Nanobody recognition of an ABM domain-containing protein from Nostoc

The target was an ABM domain-containing protein from Nostoc sp., possibly one domain of the full protein. Its site combined a helical surface, bearing charged and hydrophobic side chains, with a neighbouring β-strand. All structures and binding outcomes here were computed by a model, and none was measured experimentally.

Target sequence: MAVTLIAVFEVPWEVVDRFLAEWNEDKDFMIRQPGFIDGTLYRSAQTDAHFRFVNVARWEREDDWRDALRAGYEERRERGIDRMADWQARGITVTATVYDPALQY

Starting nanobody sequence: EVQLQASGGGLVQPGGSLRLSCAASGIIDDIIFPSWYRQAPGKQREVVATIFGDFLRIYQDSVEGRFTISRDMAKNTVYLQMNSLKPEDTAVYFCNAEGAKKDEDDYWGQGTQVTVSS

In silico complex, binder last:
Amino acid sequence: MAVTLIAVFEVPWEVVDRFLAEWNEDKDFMIRQPGFIDGTLYRSAQTDAHFRFVNVARWEREDDWRDALRAGYEERRERGIDRMADWQARGITVTATVYDPALQY
Amino acid sequence: EVQLQASGGGLVQPGGSLRLSCAASGIIDDIIFPSWYRQAPGKQREVVATIFGDFLRIYQDSVEGRFTISRDMAKNTVYLQMNSLKPEDTAVYFCNAEGAKKDEDDYWGQGTQVTVSS
């Protein structure tokens, strides 16, 4: 059964534009990985929201998503990019949680 | 090769807290996903929380908001802070290095028992 990954981001307003550009670039690798179904990155409608962005993505299996995370990290490191360290240094945080669909409407 | 050893379990009342520790016998780098697993009696082992780097934290939905995974790179140690414990959290808790080699985590070490009972 497909799983839903919900990732919530705190992003300081000063780095929002850079975050979006970098996320969009990194997303291109992830959407080509086995098991990816679809996803949407949502921006909070409130300018003072604690979690400025929420990503909702569907994958065929949780392990497909975990494999894709590892592969993306390695691909970026091969190009000299450490996205996690860069985002952490800018005060960005993220927590992800795995869900099974309960009801669909 | 990385081996992780869990400790810090115990008996607590519902609503209580425990902090588990996981000492590593090797070097944990950022491409390895240190994880906490648990196995309740008669059930299969399940992943509870994972940390990737010192940045991305991944939780099972039943523990999100109650459990926090963290790591201390200087001590080569991974932690699981468990708050608002429920009887359903009763299990043996294990840690392992997820992602070091897919399908080749062939040792789990001793787990630590967590019992939540009134």

Numbering runs sequentially along each chain and follows no antibody scheme. Each step edited the template, meaning the best binder so far.

Step 1 combined p.Asp30Leu in CDR1 with p.Tyr59Asn in CDR2. Asp30 lay against target Tyr73, near the like charge of target Asp82. Tyr59 rested on target Thr95 and formed backbone hydrogen bonds with Ala96 and Val98 of the same strand. The variant was predicted to bind far worse and could not be placed reliably. Losing the aromatic ring may have destabilized the strand pairing, although either edit could have been responsible.

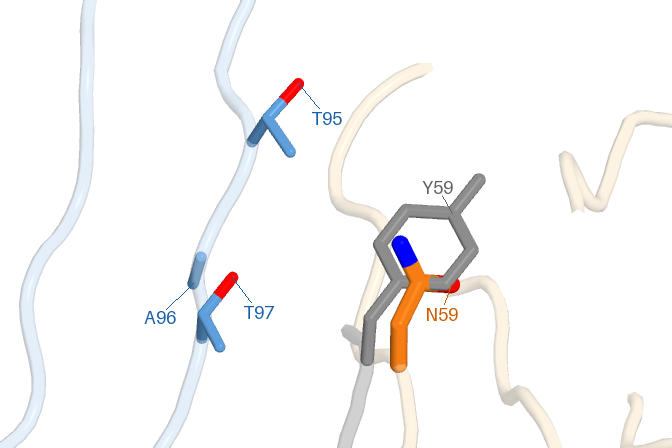
The p.Tyr59Asn edit, with the old side chain in gray, the new one in orange, and target Thr95, Ala96 and Thr97 in blue. These views use one predicted model apiece and draw its polar contacts as dashes; the text follows the consensus of the predictions, so the two can differ.

Step 2 introduced p.Ile31Trp and p.Asp54Val. Ile31 touched target Tyr73 and Arg77, while the Asp54 backbone hydrogen-bonded to target Gln88. The pair scored below the template. Trp31 found no steady partner, Val54 merely leaned on target Gln88, and binder Glu98 lost its salt bridge to target Arg66. The added hydrophobic surface apparently did not repay the lost polar contacts.

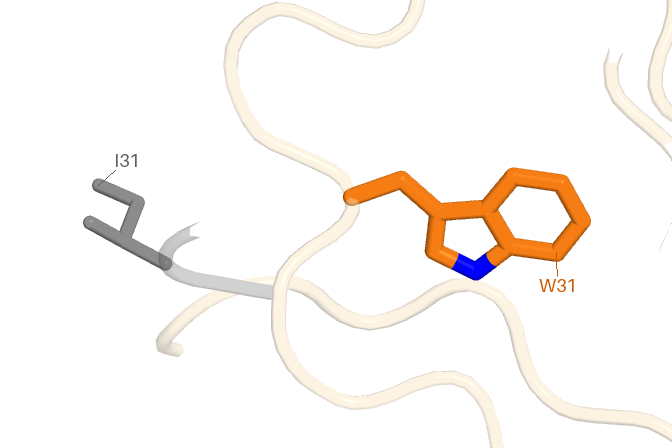
The p.Ile31Trp edit, with the old binder laid onto the new pose and no target residue near enough to draw.

Step 3 paired p.Asp54Asn with p.Ala100Leu in CDR3. Asp54 made its backbone bond to target Gln88, and Ala100 only grazed target Arg70. These edits were predicted to improve binding, and both entered the template. Asn54 kept the bond, while Leu100 packed against target Tyr73 and hydrogen-bonded through its backbone to target Arg70. Binder Asp30 also no longer sat near target Asp82. Better cover for the tyrosine ring and less charge repulsion may both have helped.

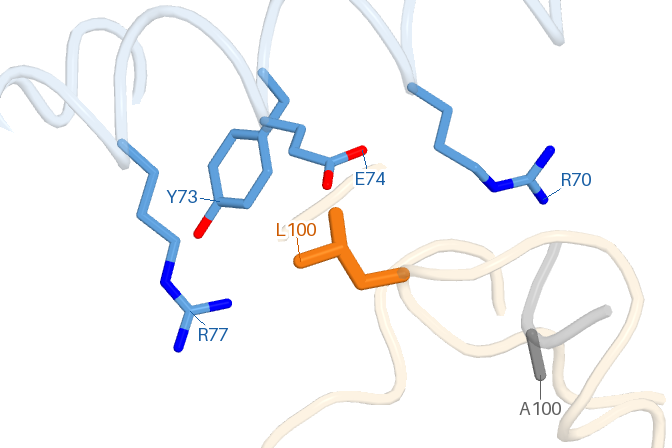
The p.Ala100Leu edit beside target Arg70, Tyr73, Glu74 and Arg77, with the old binder laid onto the new pose.

Step 4 made p.Asn54Pro and p.Phe55Leu. Asn54 held the backbone bond to target Gln88, and Phe55 sat among target Met84, Trp87, Gln88, Ile92 and Val94. The variant scored above the template and replaced it. Pro54 retained the bond and added packing against target Met84 and Ala85. Leu55 occupied much the same pocket, touching target Thr93 in place of Ile92, and binder Leu56 reached target Met84. Proline may have steadied the CDR2 turn while leucine kept the pocket filled, but their contributions were not separated.

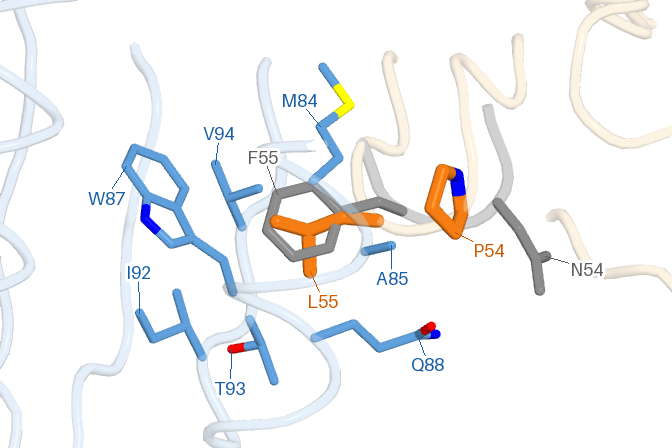
The p.Asn54Pro and p.Phe55Leu edits among target Met84, Ala85, Trp87, Gln88 and Val94.

Step 5 tested p.Gly53Ile with p.Arg57Gln. Gly53 brushed target Met84, and Arg57 paired backbone to backbone with target Ala96. Together the edits were predicted to impair binding severely, and no dependable pose emerged. A branched side chain in place of glycine could have crowded the interface or strained the turn.

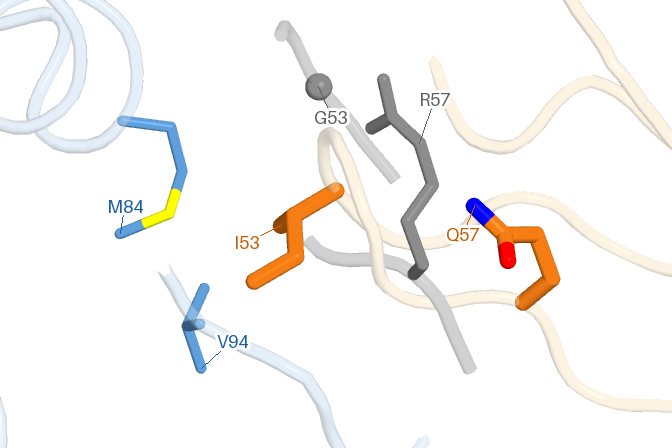
The p.Gly53Ile and p.Arg57Gln edits with target Met84 and Val94.

In step 6, the edits were p.Pro54Ala and p.Ile58Val. Pro54 contacted target Met84, Ala85 and Gln88, while Ile58 lay against target Trp65 and Arg66. This design was predicted to bind worse. Ala54 only skimmed the target, and Val58 touched target Trp65 and Ala96. Binder Phe52 lost contact with target Arg70 and Tyr73, and binder Leu100 lost its backbone bond, suggesting that the smaller side chains loosened the fit along the helices.

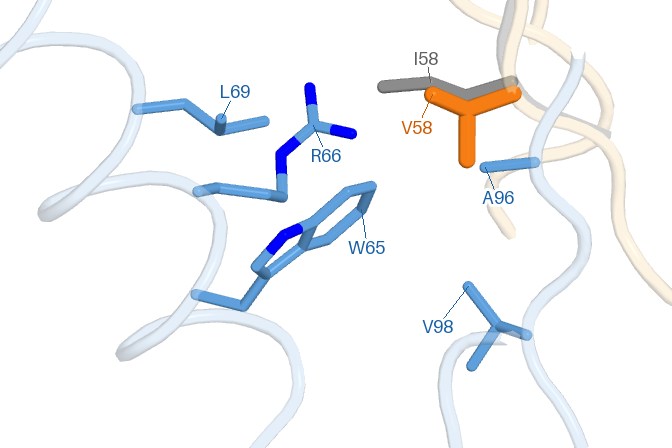
The p.Ile58Val edit near target Trp65, Arg66, Leu69, Ala96 and Val98.

Step 7 coupled p.Arg57Gln with p.Glu104Asp. Arg57 paired with the backbone of target Ala96, whereas Glu104 had no lasting target contact. The result ranked below the template. Gln57 preserved the pairing and Asp104 remained unengaged, but binder Phe52 and Leu100 lost their hold on target Arg70. Contacts at the edited positions did not explain the decline.

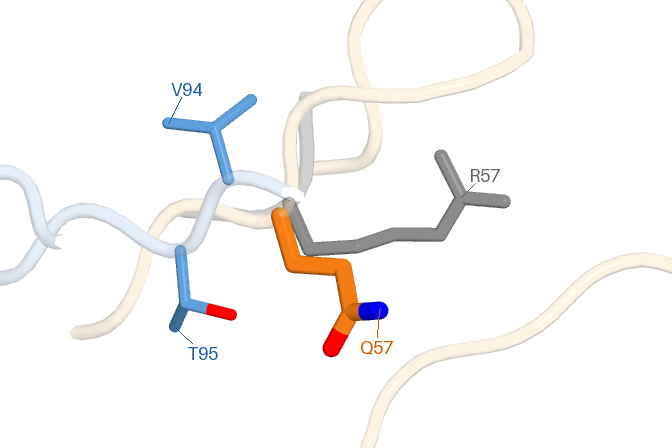
The p.Arg57Gln edit beside target Val94 and Thr95.

Step 8 brought in p.Leu55Asp and p.Tyr59Arg. Leu55 filled the pocket around target Met84, Trp87 and Val94, and Tyr59 lay along the target strand. The variant scored far below the template, with no trustworthy placement. Burying a carboxylate among nonpolar groups is costly and offered a likely reason, though removing the tyrosine may have added to the loss.

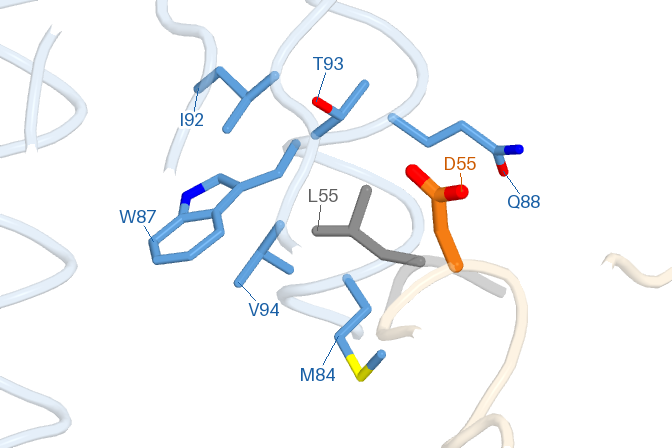
The p.Leu55Asp edit among target Met84, Trp87, Gln88, Ile92 and Val94.

Step 9 joined p.Ile31Tyr to p.Gly53Ala. Ile31 by then had no steady target contact, and Gly53 scarcely met target Met84. The edits were predicted to impair binding. Tyr31 nevertheless packed against and hydrogen-bonded to target Arg77, and Ala53 touched target Tyr73 and Met84. These gains left the result unexplained, although the turn may have needed a backbone shape best suited to glycine.

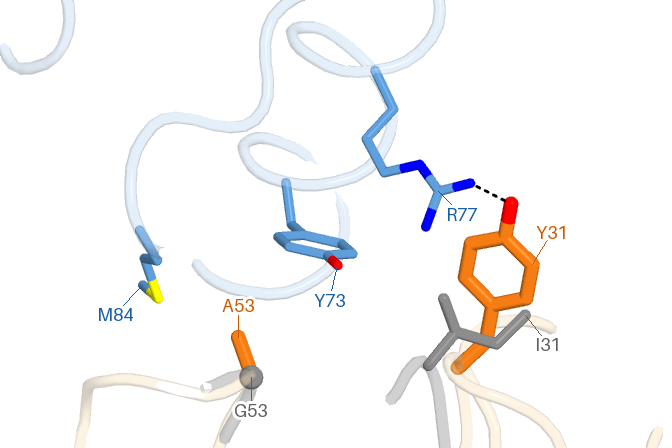
The p.Ile31Tyr and p.Gly53Ala edits with target Tyr73, Arg77 and Met84.

Step 10 comprised p.Phe52Asn and p.Tyr59Gln. Phe52 spanned target Leu69, Arg70, Tyr73 and Met84, while Tyr59 covered target Thr95 and paired with its strand. The design was predicted to bind much worse, and its position on the target was uncertain. Smaller, polar amides probably could not replace the broad packing surfaces of the rings.

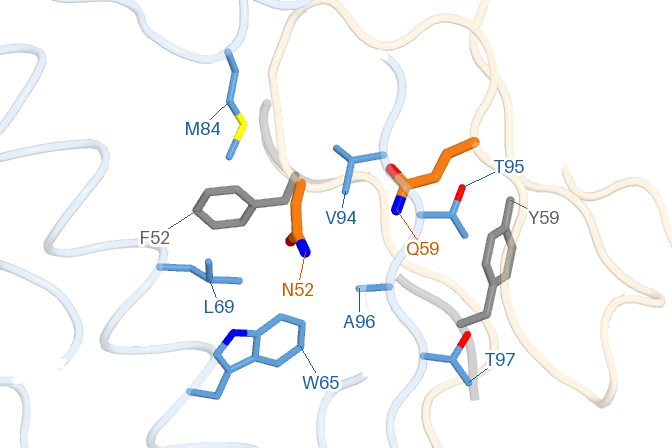
The p.Phe52Asn and p.Tyr59Gln edits near target Trp65, Leu69, Met84 and Thr95, with the variant laid onto the earlier pose.

Step 11 applied p.Thr50Val and p.Gly99Gln. Thr50 hydrogen-bonded to target Arg66, and Gly99 lightly touched target Arg70. This pair scored far below the template. Val50 and Gln99 made only glancing contact with those arginines, and binder Leu100 lost its bond to target Arg70. Valine resembles threonine in shape but lacks its hydroxyl, so the missing hydrogen bond plausibly mattered, as might a disturbance of CDR3 by glutamine.

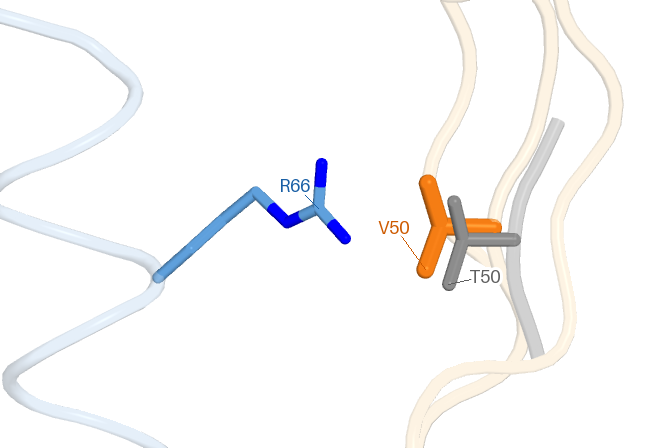
The p.Thr50Val edit beside target Arg66.

In step 12, p.Phe52Leu accompanied p.Leu56Pro. Phe52 lay across the target helices, and Leu56 touched target Leu69, Met84 and Val94. The combination was predicted to impair binding greatly and yielded no reliable complex. Proline may have distorted the backbone leading into the paired strand, while leucine offered less surface than the phenyl ring.

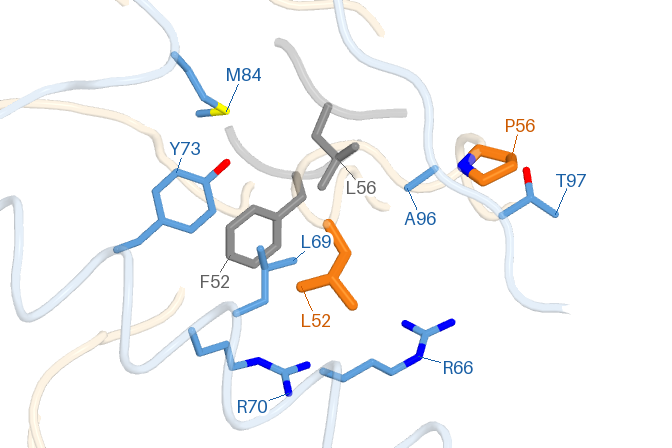
The p.Phe52Leu and p.Leu56Pro edits near target Leu69, Arg70, Tyr73, Met84 and Ala96.

Step 13 combined p.Leu55Asn with p.Gly99Leu. Leu55 sat in the target's hydrophobic pocket, and Gly99 just reached target Arg70. The variant was predicted to bind far worse. Asn55 touched target Gln88 and hydrogen-bonded to the backbone of target Ile92, but gave up target Met84, Trp87 and Val94. Leu99 gained a backbone bond to target Arg70, while binder Pro54 lost its own to target Gln88. The new bonds seemed a poor exchange for nonpolar packing.

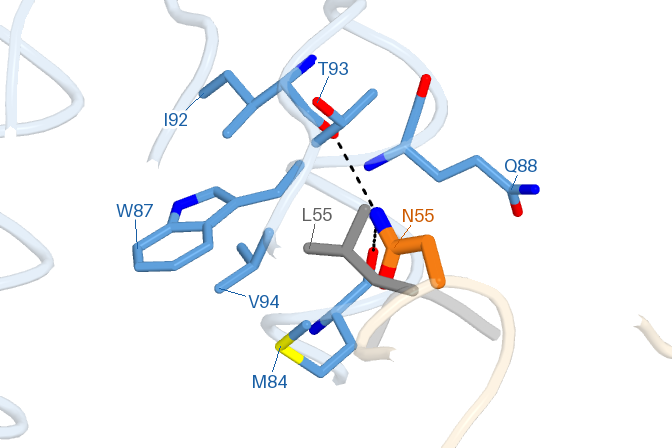
The p.Leu55Asn edit among target Met84, Trp87, Gln88, Ile92 and Val94.

Step 14 introduced p.Gly53Ser and p.Leu55Thr. Gly53 grazed target Met84, a wall of the pocket that held Leu55. The design scored far below the template and could not be positioned with confidence. Threonine was probably too short and polar for the pocket, and serine may have disturbed the turn.

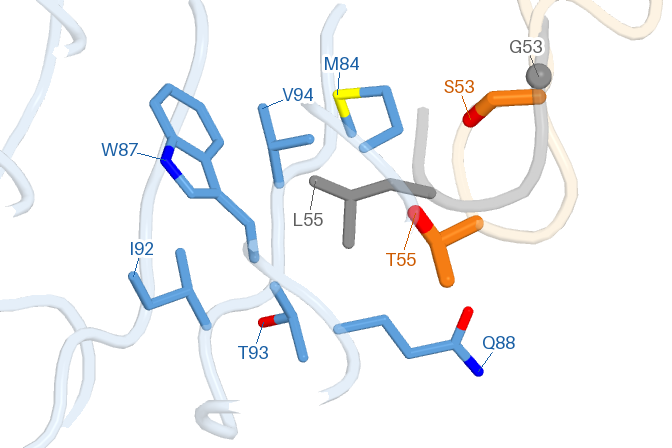
The p.Gly53Ser and p.Leu55Thr edits with target Met84, Trp87, Gln88 and Val94.

Step 15 tested p.Phe52Met and p.Ile58Tyr. Phe52 contacted target Leu69, Arg70, Tyr73 and Met84, and Ile58 met target Trp65 and Arg66. The edits were predicted to impair binding sharply. Met52 lay against target Trp65, Arg66 and Leu69, while Tyr58 hydrogen-bonded to target Glu62 and touched target Trp65, Thr97 and Val98. Backbone bonds from binder Tyr59 to target Val98 and from binder Leu100 to target Arg70 disappeared. The larger ring may have pried at the strand pairing while methionine left part of the helical surface uncovered.

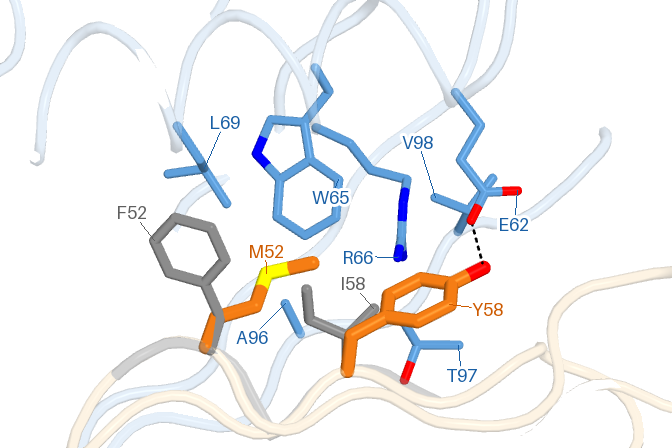
The p.Phe52Met and p.Ile58Tyr edits near target Glu62, Trp65, Arg66, Leu69 and Val98.

Step 16 paired p.Phe33Glu with p.Arg57His. Phe33 rested on target Arg70, and Arg57 bonded to the backbone of target Ala96. The variant scored about level with the template, which was retained. Glu33 formed a salt bridge with target Arg70, and His57 paired with the backbones of both target Val94 and Ala96. These gains were perhaps offset, since binder Glu98 lost its salt bridge to that arginine and binder Leu100 lost its bond and packing.

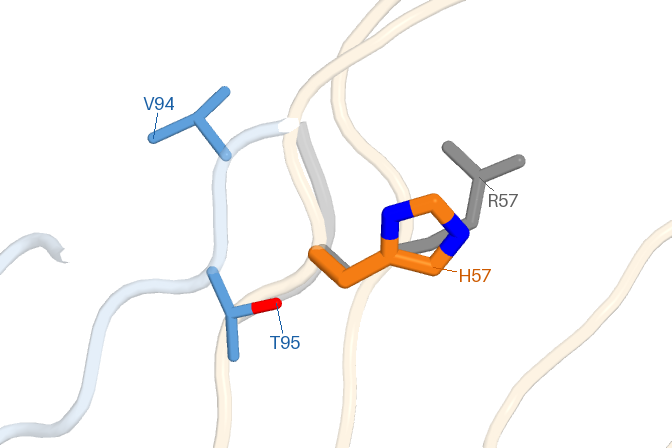
The p.Arg57His edit beside target Val94 and Thr95.

The best design was the template from step 4, which carried p.Asp54Pro, p.Phe55Leu and p.Ala100Leu relative to the start. It was predicted to bind far better than the starting nanobody, and its interface was modelled with confidence.

Final nanobody sequence: EVQLQASGGGLVQPGGSLRLSCAASGIIDDIIFPSWYRQAPGKQREVVATIFGPLLRIYQDSVEGRFTISRDMAKNTVYLQMNSLKPEDTAVYFCNAEGLKKDEDDYWGQGTQVTVSS

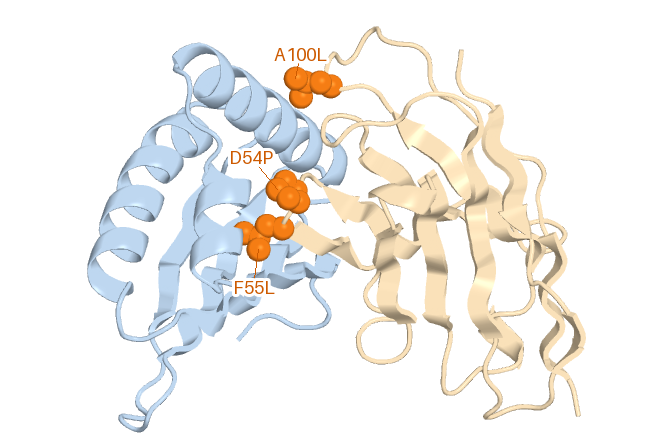
The whole final complex, with the target in pale blue, the binder in pale orange and the side chains that differ from the start as orange spheres.

Against this target, the predictions favored an interface built mainly on the binder's CDR2. Its hydrophobic core comprised an aromatic Phe52 across the target helices, a nonpolar Leu55 in the pocket of target Met84, Trp87 and Val94, and aliphatic side chains at binder Leu56 and Ile58. Binder Gly53 and Pro54 shaped the turn, and the backbones of binder Arg57 and Tyr59 paired with the target strand. Around this core, binder Thr50 hydrogen-bonded to target Arg66, binder Leu100 engaged target Arg70 and Tyr73, and binder Glu98 and Lys102 formed salt bridges with target Arg70 and Asp67, respectively.

The predictions disfavored binders with polar residues at position 55, side chains added at 53 or 99, no ring at 52 or 59, proline at 56, a smaller or much bulkier residue at 58, or no hydroxyl at 50. Because every edit came with a partner, these preferences remained inferences. Overall, preserving the nonpolar packing and strand pairing appeared to matter more than adding polar contacts around them.